# Mutating a minibinder against ribosomal protein bS16

The target was small ribosomal subunit protein bS16 from Planctomycetota.

Target sequence: MVRIRLQRQGRRNAPFYRLNAIDQRTRRDGRVIEALGWFNPLEKDAEKQLSLNGERIQYWLSVGAQPTETVRDMLGRAELLPAKMKEQWEADRKHARDVVEQKKAAAEAEAAAAAAGEGEKAQG

Starting binder sequence: SRILRLLRRYRRDPFASDRHLYRILRYLKRRGYRYRYIIFRRMIRFFRRMGMSPFEILRFLIHMAA

Predicted starting complex, target first:
Amino acid sequence: MVRIRLQRQGRRNAPFYRLNAIDQRTRRDGRVIEALGWFNPLEKDAEKQLSLNGERIQYWLSVGAQPTETVRDMLGRAELLPAKMKEQWEADRKHARDVVEQKKAAAEAEAAAAAAGEGEKAQG
Amino acid sequence: SRILRLLRRYRRDPFASDRHLYRILRYLKRRGYRYRYIIFRRMIRFFRRMGMSPFEILRFLIHMAA
């Protein structure tokens, strides 16, 4: 089983993140099969903060490697997800937005009802 | 940790926005978490530039704080 996962590395106060294809059959951490990129949040040049090996990422996805949820979001924004996975990723994001919008609408309706009650009281 | 609980609470908030991200940065700064403040600030700026919503950014921060 191959996963695509961000692994935190570097020093305690200078973290560095590697994107790796990992064989998870034997351990929680898994064996790194291939380095697929990295993210350096401390890099001052924004053009050099993120490196993704798109060709190798797409290869591993094509053979059934499963990204973590965080990696899927990153790969979706970088337009590296295969069509089927991209479609599912977009559907999941739409569902999450709909849930948030439903909760927001309910909260706004509750606030509007309270304000309408206050307005009636002020006029009465 | 308290940082993780705050991040998870904000992720579930229907009004999650940039304001929540700035409150997290303010919390880190006020508590003296100097390195986490710098790292989180840079991550937030980078991910907003990539086009991520506050909700997506909170997910990354939870992942990276855990």

All structures and effects described here are model predictions, and none was checked by experiment.

## R12Q, Y35T and G51W

With R12Q, Y35T and G51W in the binder, predicted affinity decreased relative to the start. Binder R12 had made no consistent contact, Y35 in helix 3 had rested against target N13, and the backbone of loop residue G51 had hydrogen-bonded to target R77. The variant could not be placed reliably. Glycine allows turns that other residues resist, so tryptophan may have strained the loop.

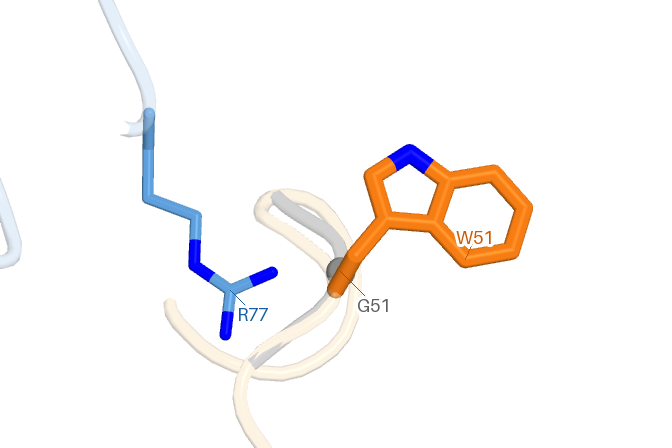
G51W near target R77, with the old side chain in gray, the new one in orange and target residues in blue. In every panel, a dashed line is a polar contact in that particular model; the discussion ignores those that don't recur across predictions.

## E56S, R59D and F60H

Three helix 4 mutations, E56S, R59D and F60H, were predicted to be damaging. E56 had formed salt bridges with target R77 and R93, R59 had paired with target E69 and D73, and F60 had covered target T70, D73 and M74. No dependable binding mode emerged. Aspartate at 59 would face two acidic residues, a plausible source of repulsion.

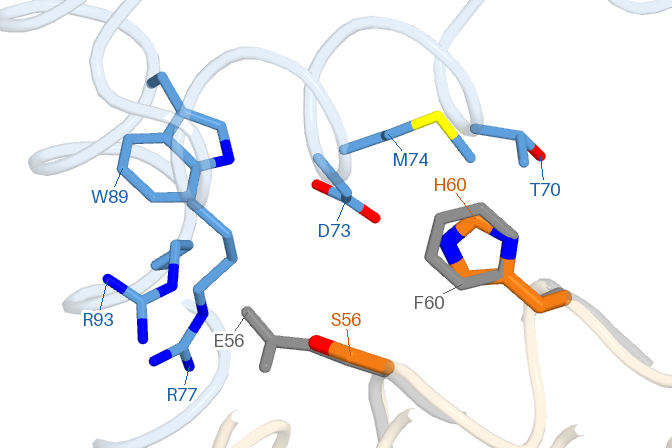
F60H and E56S overlaid on the earlier design's pose, near target T70, D73, M74, R77 and R93.

## F15K, M52Y, F60I and H63R

The variant carrying F15K, M52Y, F60I and H63R was expected to be a much stronger binder, and became the best design so far. In helix 4, R63 traded histidine's contact with target T70 for a salt bridge to target E69, an acid well suited to arginine's positive charge. In the preceding loop, Y52 kept methionine's contact with target R77 and also leaned against and hydrogen-bonded to target D73.

There were losses too. K15 only grazed target K104 and E108, I60 retained just target T70, and binder R59 lost its bridge to target D73. The new polar interactions may have outweighed these, but all four mutations were carried forward without being separated.

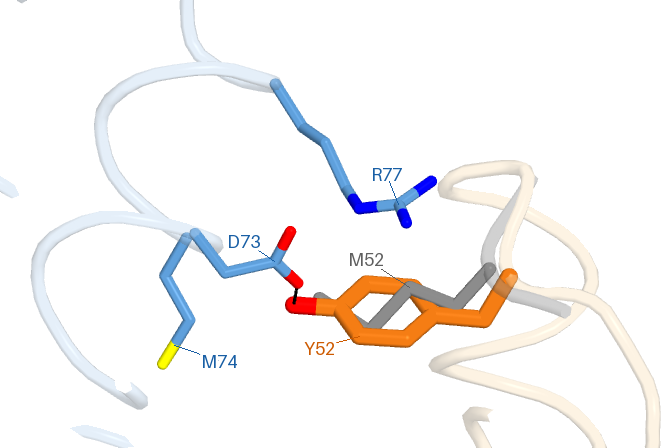
M52Y beside target D73, M74 and R77.

## I38K, R42L, F46M and R49Y

Predicted affinity fell sharply with I38K, R42L, F46M and R49Y, all in helix 3. I38 and R49 had been peripheral, but R42 had hydrogen-bonded to the backbone of target L42, and F46 had nestled against target F39, Q49 and L50. The variant's placement was uncertain. Leucine's side chain cannot donate that hydrogen bond, and methionine lacks the flat ring, so either could have contributed.

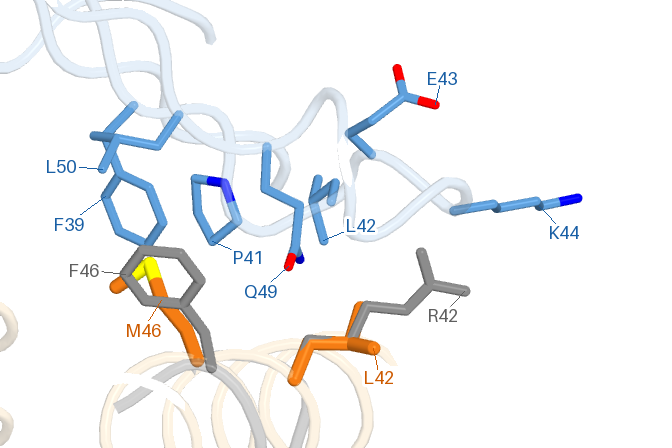
R42L and F46M overlaid on the earlier design's pose, near target F39, L42, Q49 and L50.

## I39V, Y52W, R63M and A65G

Combining I39V, Y52W, R63M and A65G was predicted to be highly damaging. I39 had touched target N13 and P15, while A65 had only brushed the target. No convincing complex was obtained. Tryptophan lacks the hydroxyl of Y52, which had hydrogen-bonded to target D73, and neutral methionine could not maintain the salt bridge from R63 to target E69.

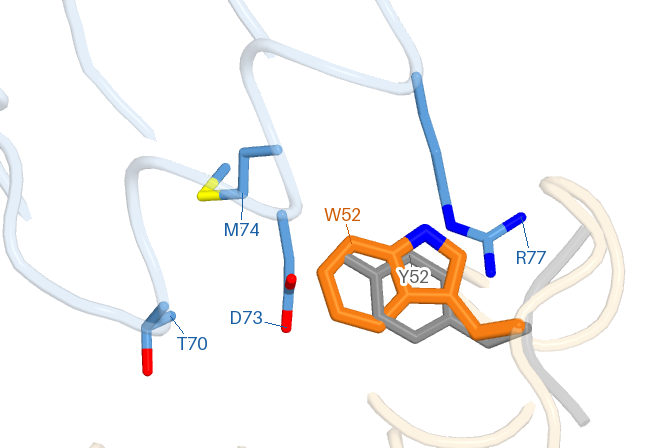
Y52W with target T70, D73, M74 and R77.

## I60F and A65V

I60F with A65V, both in helix 4, gave what was expected to be a far weaker binder. I60 had contacted target T70, and A65 had sat just within reach of target R8 and Y17. The variant found no clear position on the target. Since the starting design had accommodated F60, branched valine near the helix end was a suspect, though the contacts did not settle it.

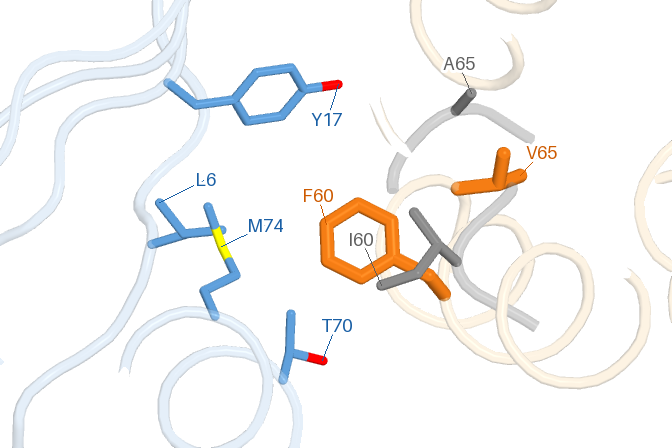
I60F and A65V with target L6, Y17, T70 and M74.

## Y52F and F55R

Predicted affinity increased with Y52F and F55R, and this variant took over as the best design so far. F52 gave up the hydrogen bond to target D73 but lay against target D73, M74 and R77. In helix 4, R55 made fuller contact with target V100 than phenylalanine had, presumably through its long aliphatic stem. Binder F47 and M50 also reached target M74.

The tyrosine hydroxyl was thus dispensable here. Closer nonpolar packing around target M74 may have helped, although neither mutation could be credited alone.

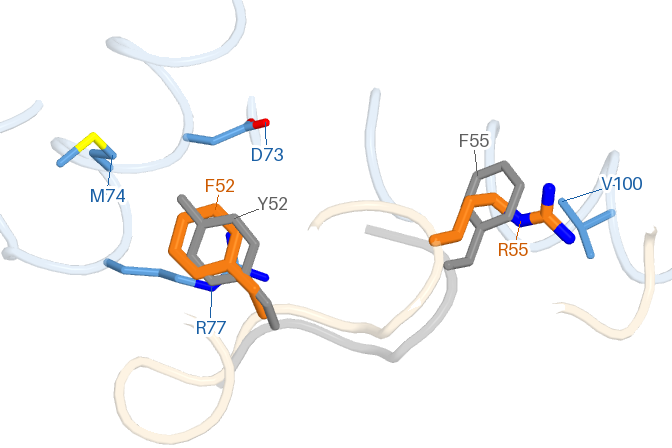
Y52F and F55R with target D73, M74, R77 and V100.

## R36E, F47Q, R59Y and R63W

A large drop in predicted affinity followed R36E, F47Q, R59Y and R63W. R36 had lacked a stable partner, but F47 had touched target F39 and M74, and both R59 and R63 had bridged to target E69. The binding mode was unresolved. Losing both positive charges beside that acid, while making a nonpolar contact polar, probably hurt.

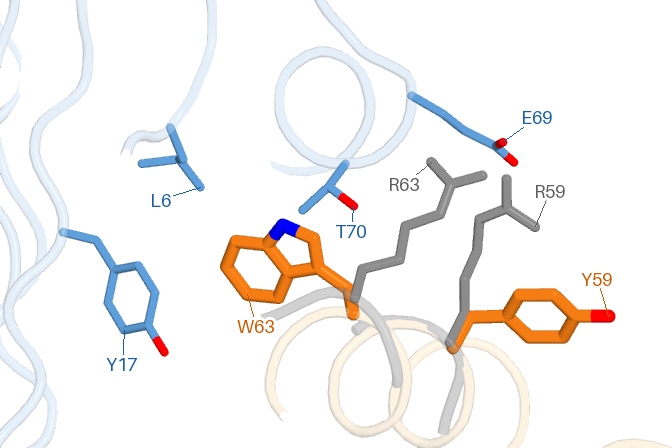
R63W and R59Y overlaid on the earlier design's pose, near target L6, Y17, E69 and T70.

## R36L, F46R, M50F and E56D

R36L, F46R, M50F and E56D together were predicted to be severely damaging, leaving no trustworthy pose. Arginine at 46 would bring a charge to hydrophobic target F39 and L50. M50 had fitted against target M74 and R77, where a rigid ring might not, and aspartate might have been too short to keep the salt bridge from E56 to target R77.

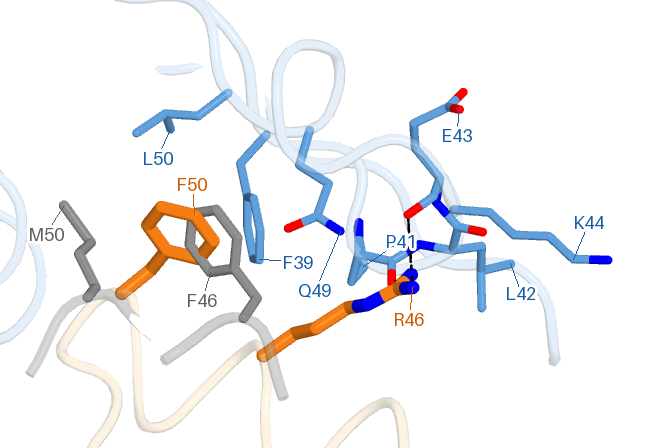
F46R and M50F with target F39, P41, L42, Q49 and L50.

## F46L, F47M and R55Q

The F46L, F47M and R55Q variant was expected to be a much weaker binder, and could not be docked with confidence. Both helix 3 phenylalanines had met target F39, while R55 had contacted target V100. Leucine and methionine are still hydrophobic, which suggested that ring shape mattered, although the shorter glutamine at 55 could also have been responsible.

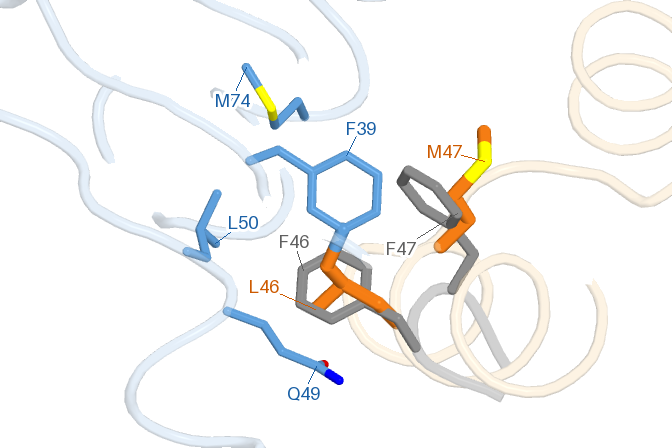
F46L and F47M with target F39, Q49, L50 and M74.

## F52Y, R55M and E56R

Predicted affinity decreased steeply with F52Y, R55M and E56R, and the modelled complex was unreliable. Tyrosine at 52 had been accommodated earlier, pointing toward the other mutations. R55M changed the side chain against target V100. E56R removed a close approach of like charges at target D73, but swapped a salt bridge with target R77 for likely repulsion.

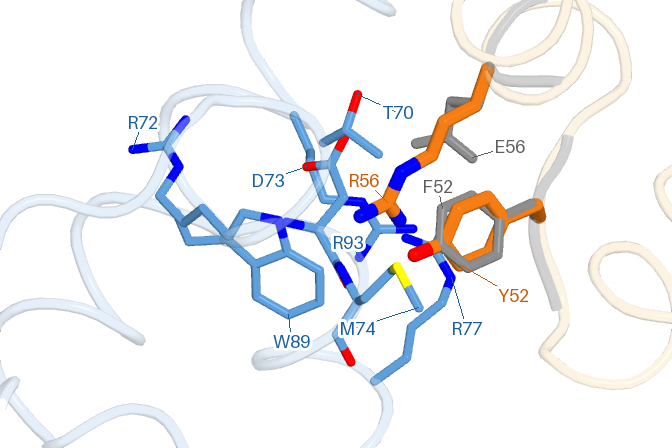
F52Y and E56R overlaid on the earlier design's pose, near target D73, M74, R77 and R93.

## F52M, R55F and I60F

Restoring three starting residues through F52M, R55F and I60F gave an expected weaker binder. M52 kept target D73 and M74 but lost R77, while F55 still touched target V100. F60 added target L6 and F39 to its T70 contact, and binder M43 and A65 gained contacts with target Y17 and R8, respectively. Despite these additions, the variant did not displace the best design so far, and the contacts offered no clear reason.

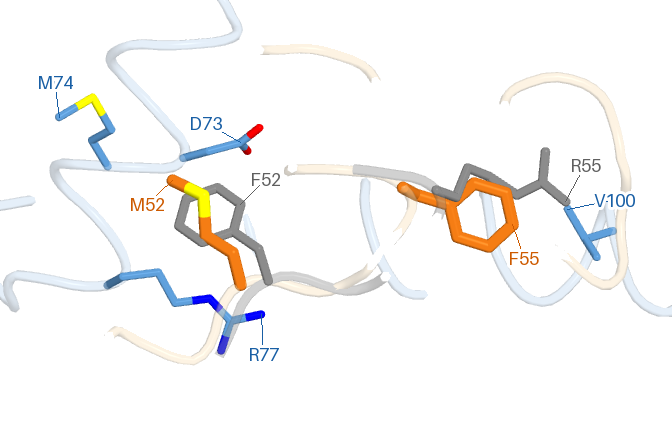
F52M and R55F with target D73, M74, R77 and V100.

## F46W, F52M and A66D

F46W, F52M and A66D were predicted to be very damaging as a set, and yielded no credible pose. Terminal A66 had had no regular partner, and M52 had already been compatible with a defined interface. That cast suspicion on tryptophan, which may have been too bulky for the space F46 occupied beside target F39, Q49 and L50.

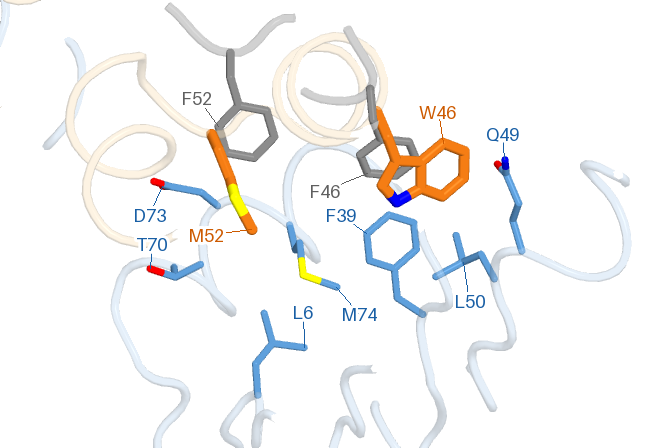
F46W and F52M with target F39, Q49, L50, D73 and M74.

## P14Y, Y35S, R36Y and F46V

With P14Y, Y35S, R36Y and F46V, predicted affinity dropped a long way. Loop residue P14 had rested against target K104 and Y35 against target N13, while R36 had no lasting contact. The variant's position remained undetermined. Serine and valine are much smaller than the rings they replaced, and may have left gaps at target N13 and F39.

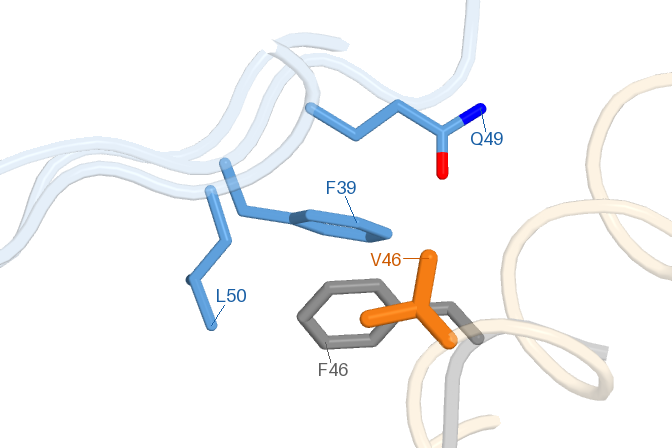
F46V beside target F39, Q49 and L50.

## K15F, A16F and I60F

K15F, A16F and I60F were predicted to be advantageous, making this variant the best design so far. F15 settled against target K104 and A107, where lysine had made only glancing contact. A ring can cover the nonpolar stem of a target lysine without bringing a second positive charge. F60 spread from target T70 to D73 and M74, and binder M64 gained target T70, although M50 and F52 lost some contacts.

F16, like alanine before it, had no persistent partner, so its role was unclear. I60F had also appeared in two unfavorable variants, suggesting that the accompanying mutations mattered.

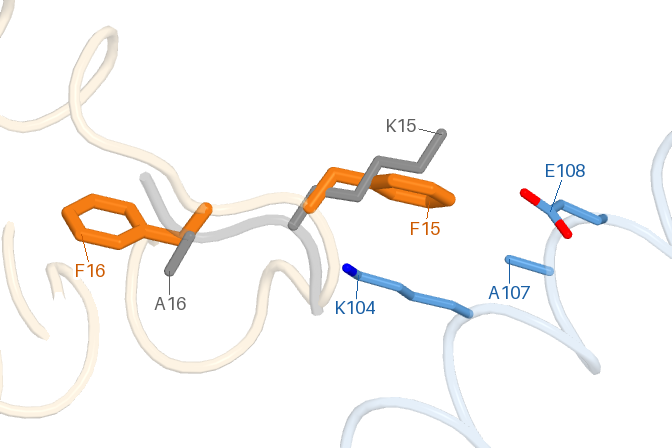
K15F and A16F with target K104, A107 and E108.

## R42K, R49D and E56M

The variant with R42K, R49D and E56M was expected to be a far weaker binder, with no well-defined pose. R42 had hydrogen-bonded to the backbone at target L42 and E43, a pattern that lysine's single amino group may not reproduce. R49 had been marginal, but methionine at 56 could not keep the salt bridge to target R93.

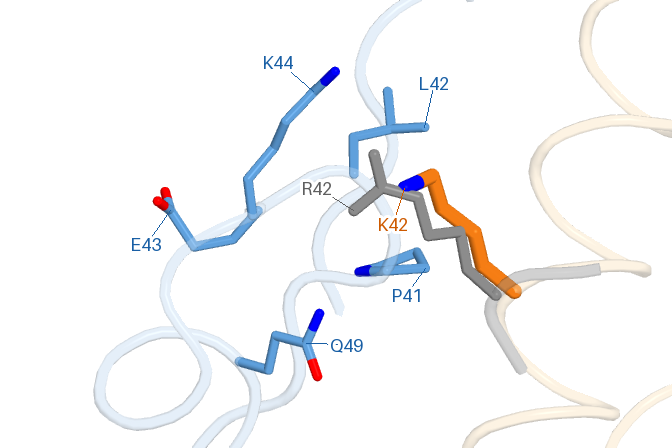
R42K beside target P41, L42, E43, K44 and Q49.

## F47K, E56R and M64F

Predicted affinity was greatly reduced by F47K, E56R and M64F. M64, near the end of helix 4, had tucked among target L6, Y17, F39 and T70, its backbone hydrogen-bonding to target R8 and Y17. No reliable arrangement was found. A rigid ring might have crowded that site, while K47 would put a charge beside target F39 and M74, and R56 would face positive target R93.

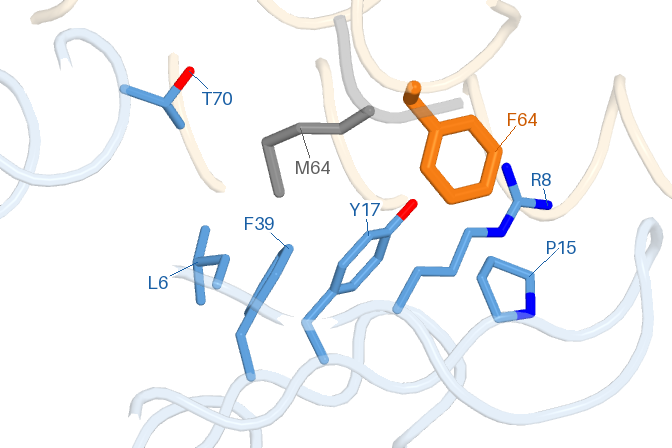
M64F overlaid on the earlier design's pose, near target L6, R8, Y17, F39 and T70.

## F47Q and M64Y

The pair F47Q and M64Y was predicted to be strongly damaging, and left the pose in doubt. Both original side chains had touched target F39. Glutamine would offer less nonpolar surface there, and tyrosine would be bulkier and more polar than methionine, so this hydrophobic patch may have been disturbed from two sides.

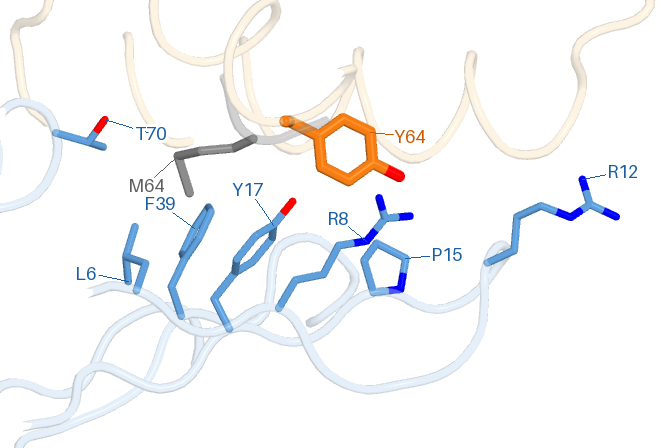
M64Y with target L6, R8, Y17, F39 and T70.

## R42H, E56K and M64V

R42H, E56K and M64V brought a large decrease in predicted affinity, without a secure placement on the target. Histidine probably lacked the reach for the backbone of target L42 and E43, and lysine reversed the charge facing target R93. Short, branched valine may have underfilled the site between target L6, Y17, F39 and T70.

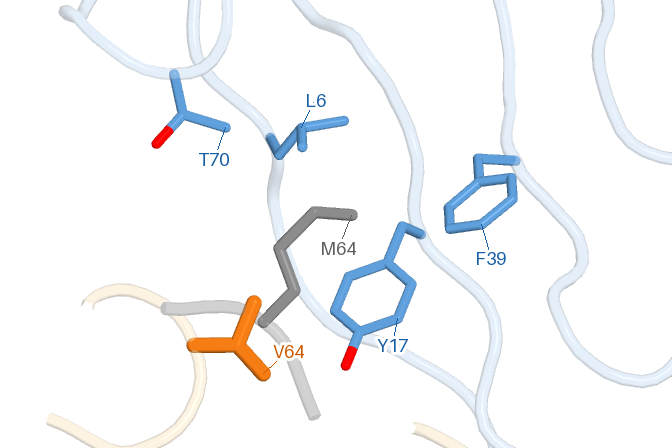
M64V with target L6, Y17, F39 and T70.

## The overall best design

The best design came from the K15F, A16F and I60F variant. Its interface was modelled with confidence, and it was expected to be a much stronger binder than the start. Positions 15 and 60 had returned to phenylalanine, leaving A16F, M52F, F55R and H63R as the net changes.

Final binder sequence: SRILRLLRRYRRDPFFSDRHLYRILRYLKRRGYRYRYIIFRRMIRFFRRMGFSPREILRFLIRMAA

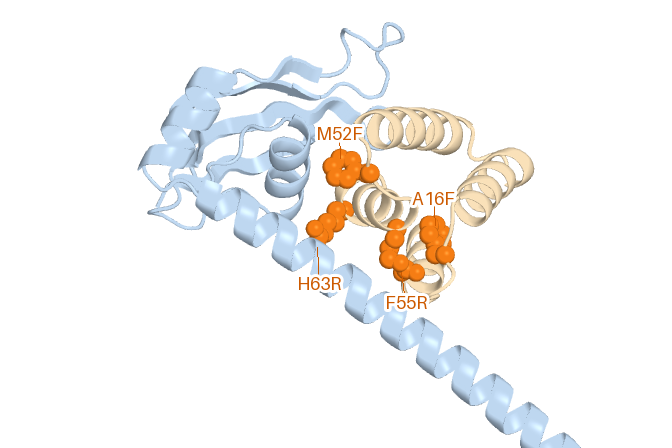
The whole final complex, with the target in pale blue, the binder in pale orange and side chains that differ from the start as orange spheres.

## What this target wants from a binder

The predictions favored a hydrophobic center on binder helices 3 and 4. Phenylalanines at 46 and 47 covered target F39 and nearby L50 and M74, while flexible M64 fitted among target L6, Y17, F39 and T70. F52 and F60 lay along the target helix spanning T70 to R77, although tyrosine at 52 and isoleucine at 60 had also been accommodated. At the edge, F15 met target K104 and A107, and R55 met target V100.

Around that center, the predictions favored matched polar groups: arginines at 59 and 63 for target D73 and E69, glutamate at 56 for target R93, and arginine at 42 for the backbone of target L42 and E43.

They argued against reversing those charges, placing polar or charged side chains at 46 and 47, or changing the size and shape of the residues at 46 and 64. Even conservative swaps at 42, 46, 47 and 56 appeared only in variants with much lower predicted affinity. Every variant carried several mutations, so these preferences remained inferences from combinations.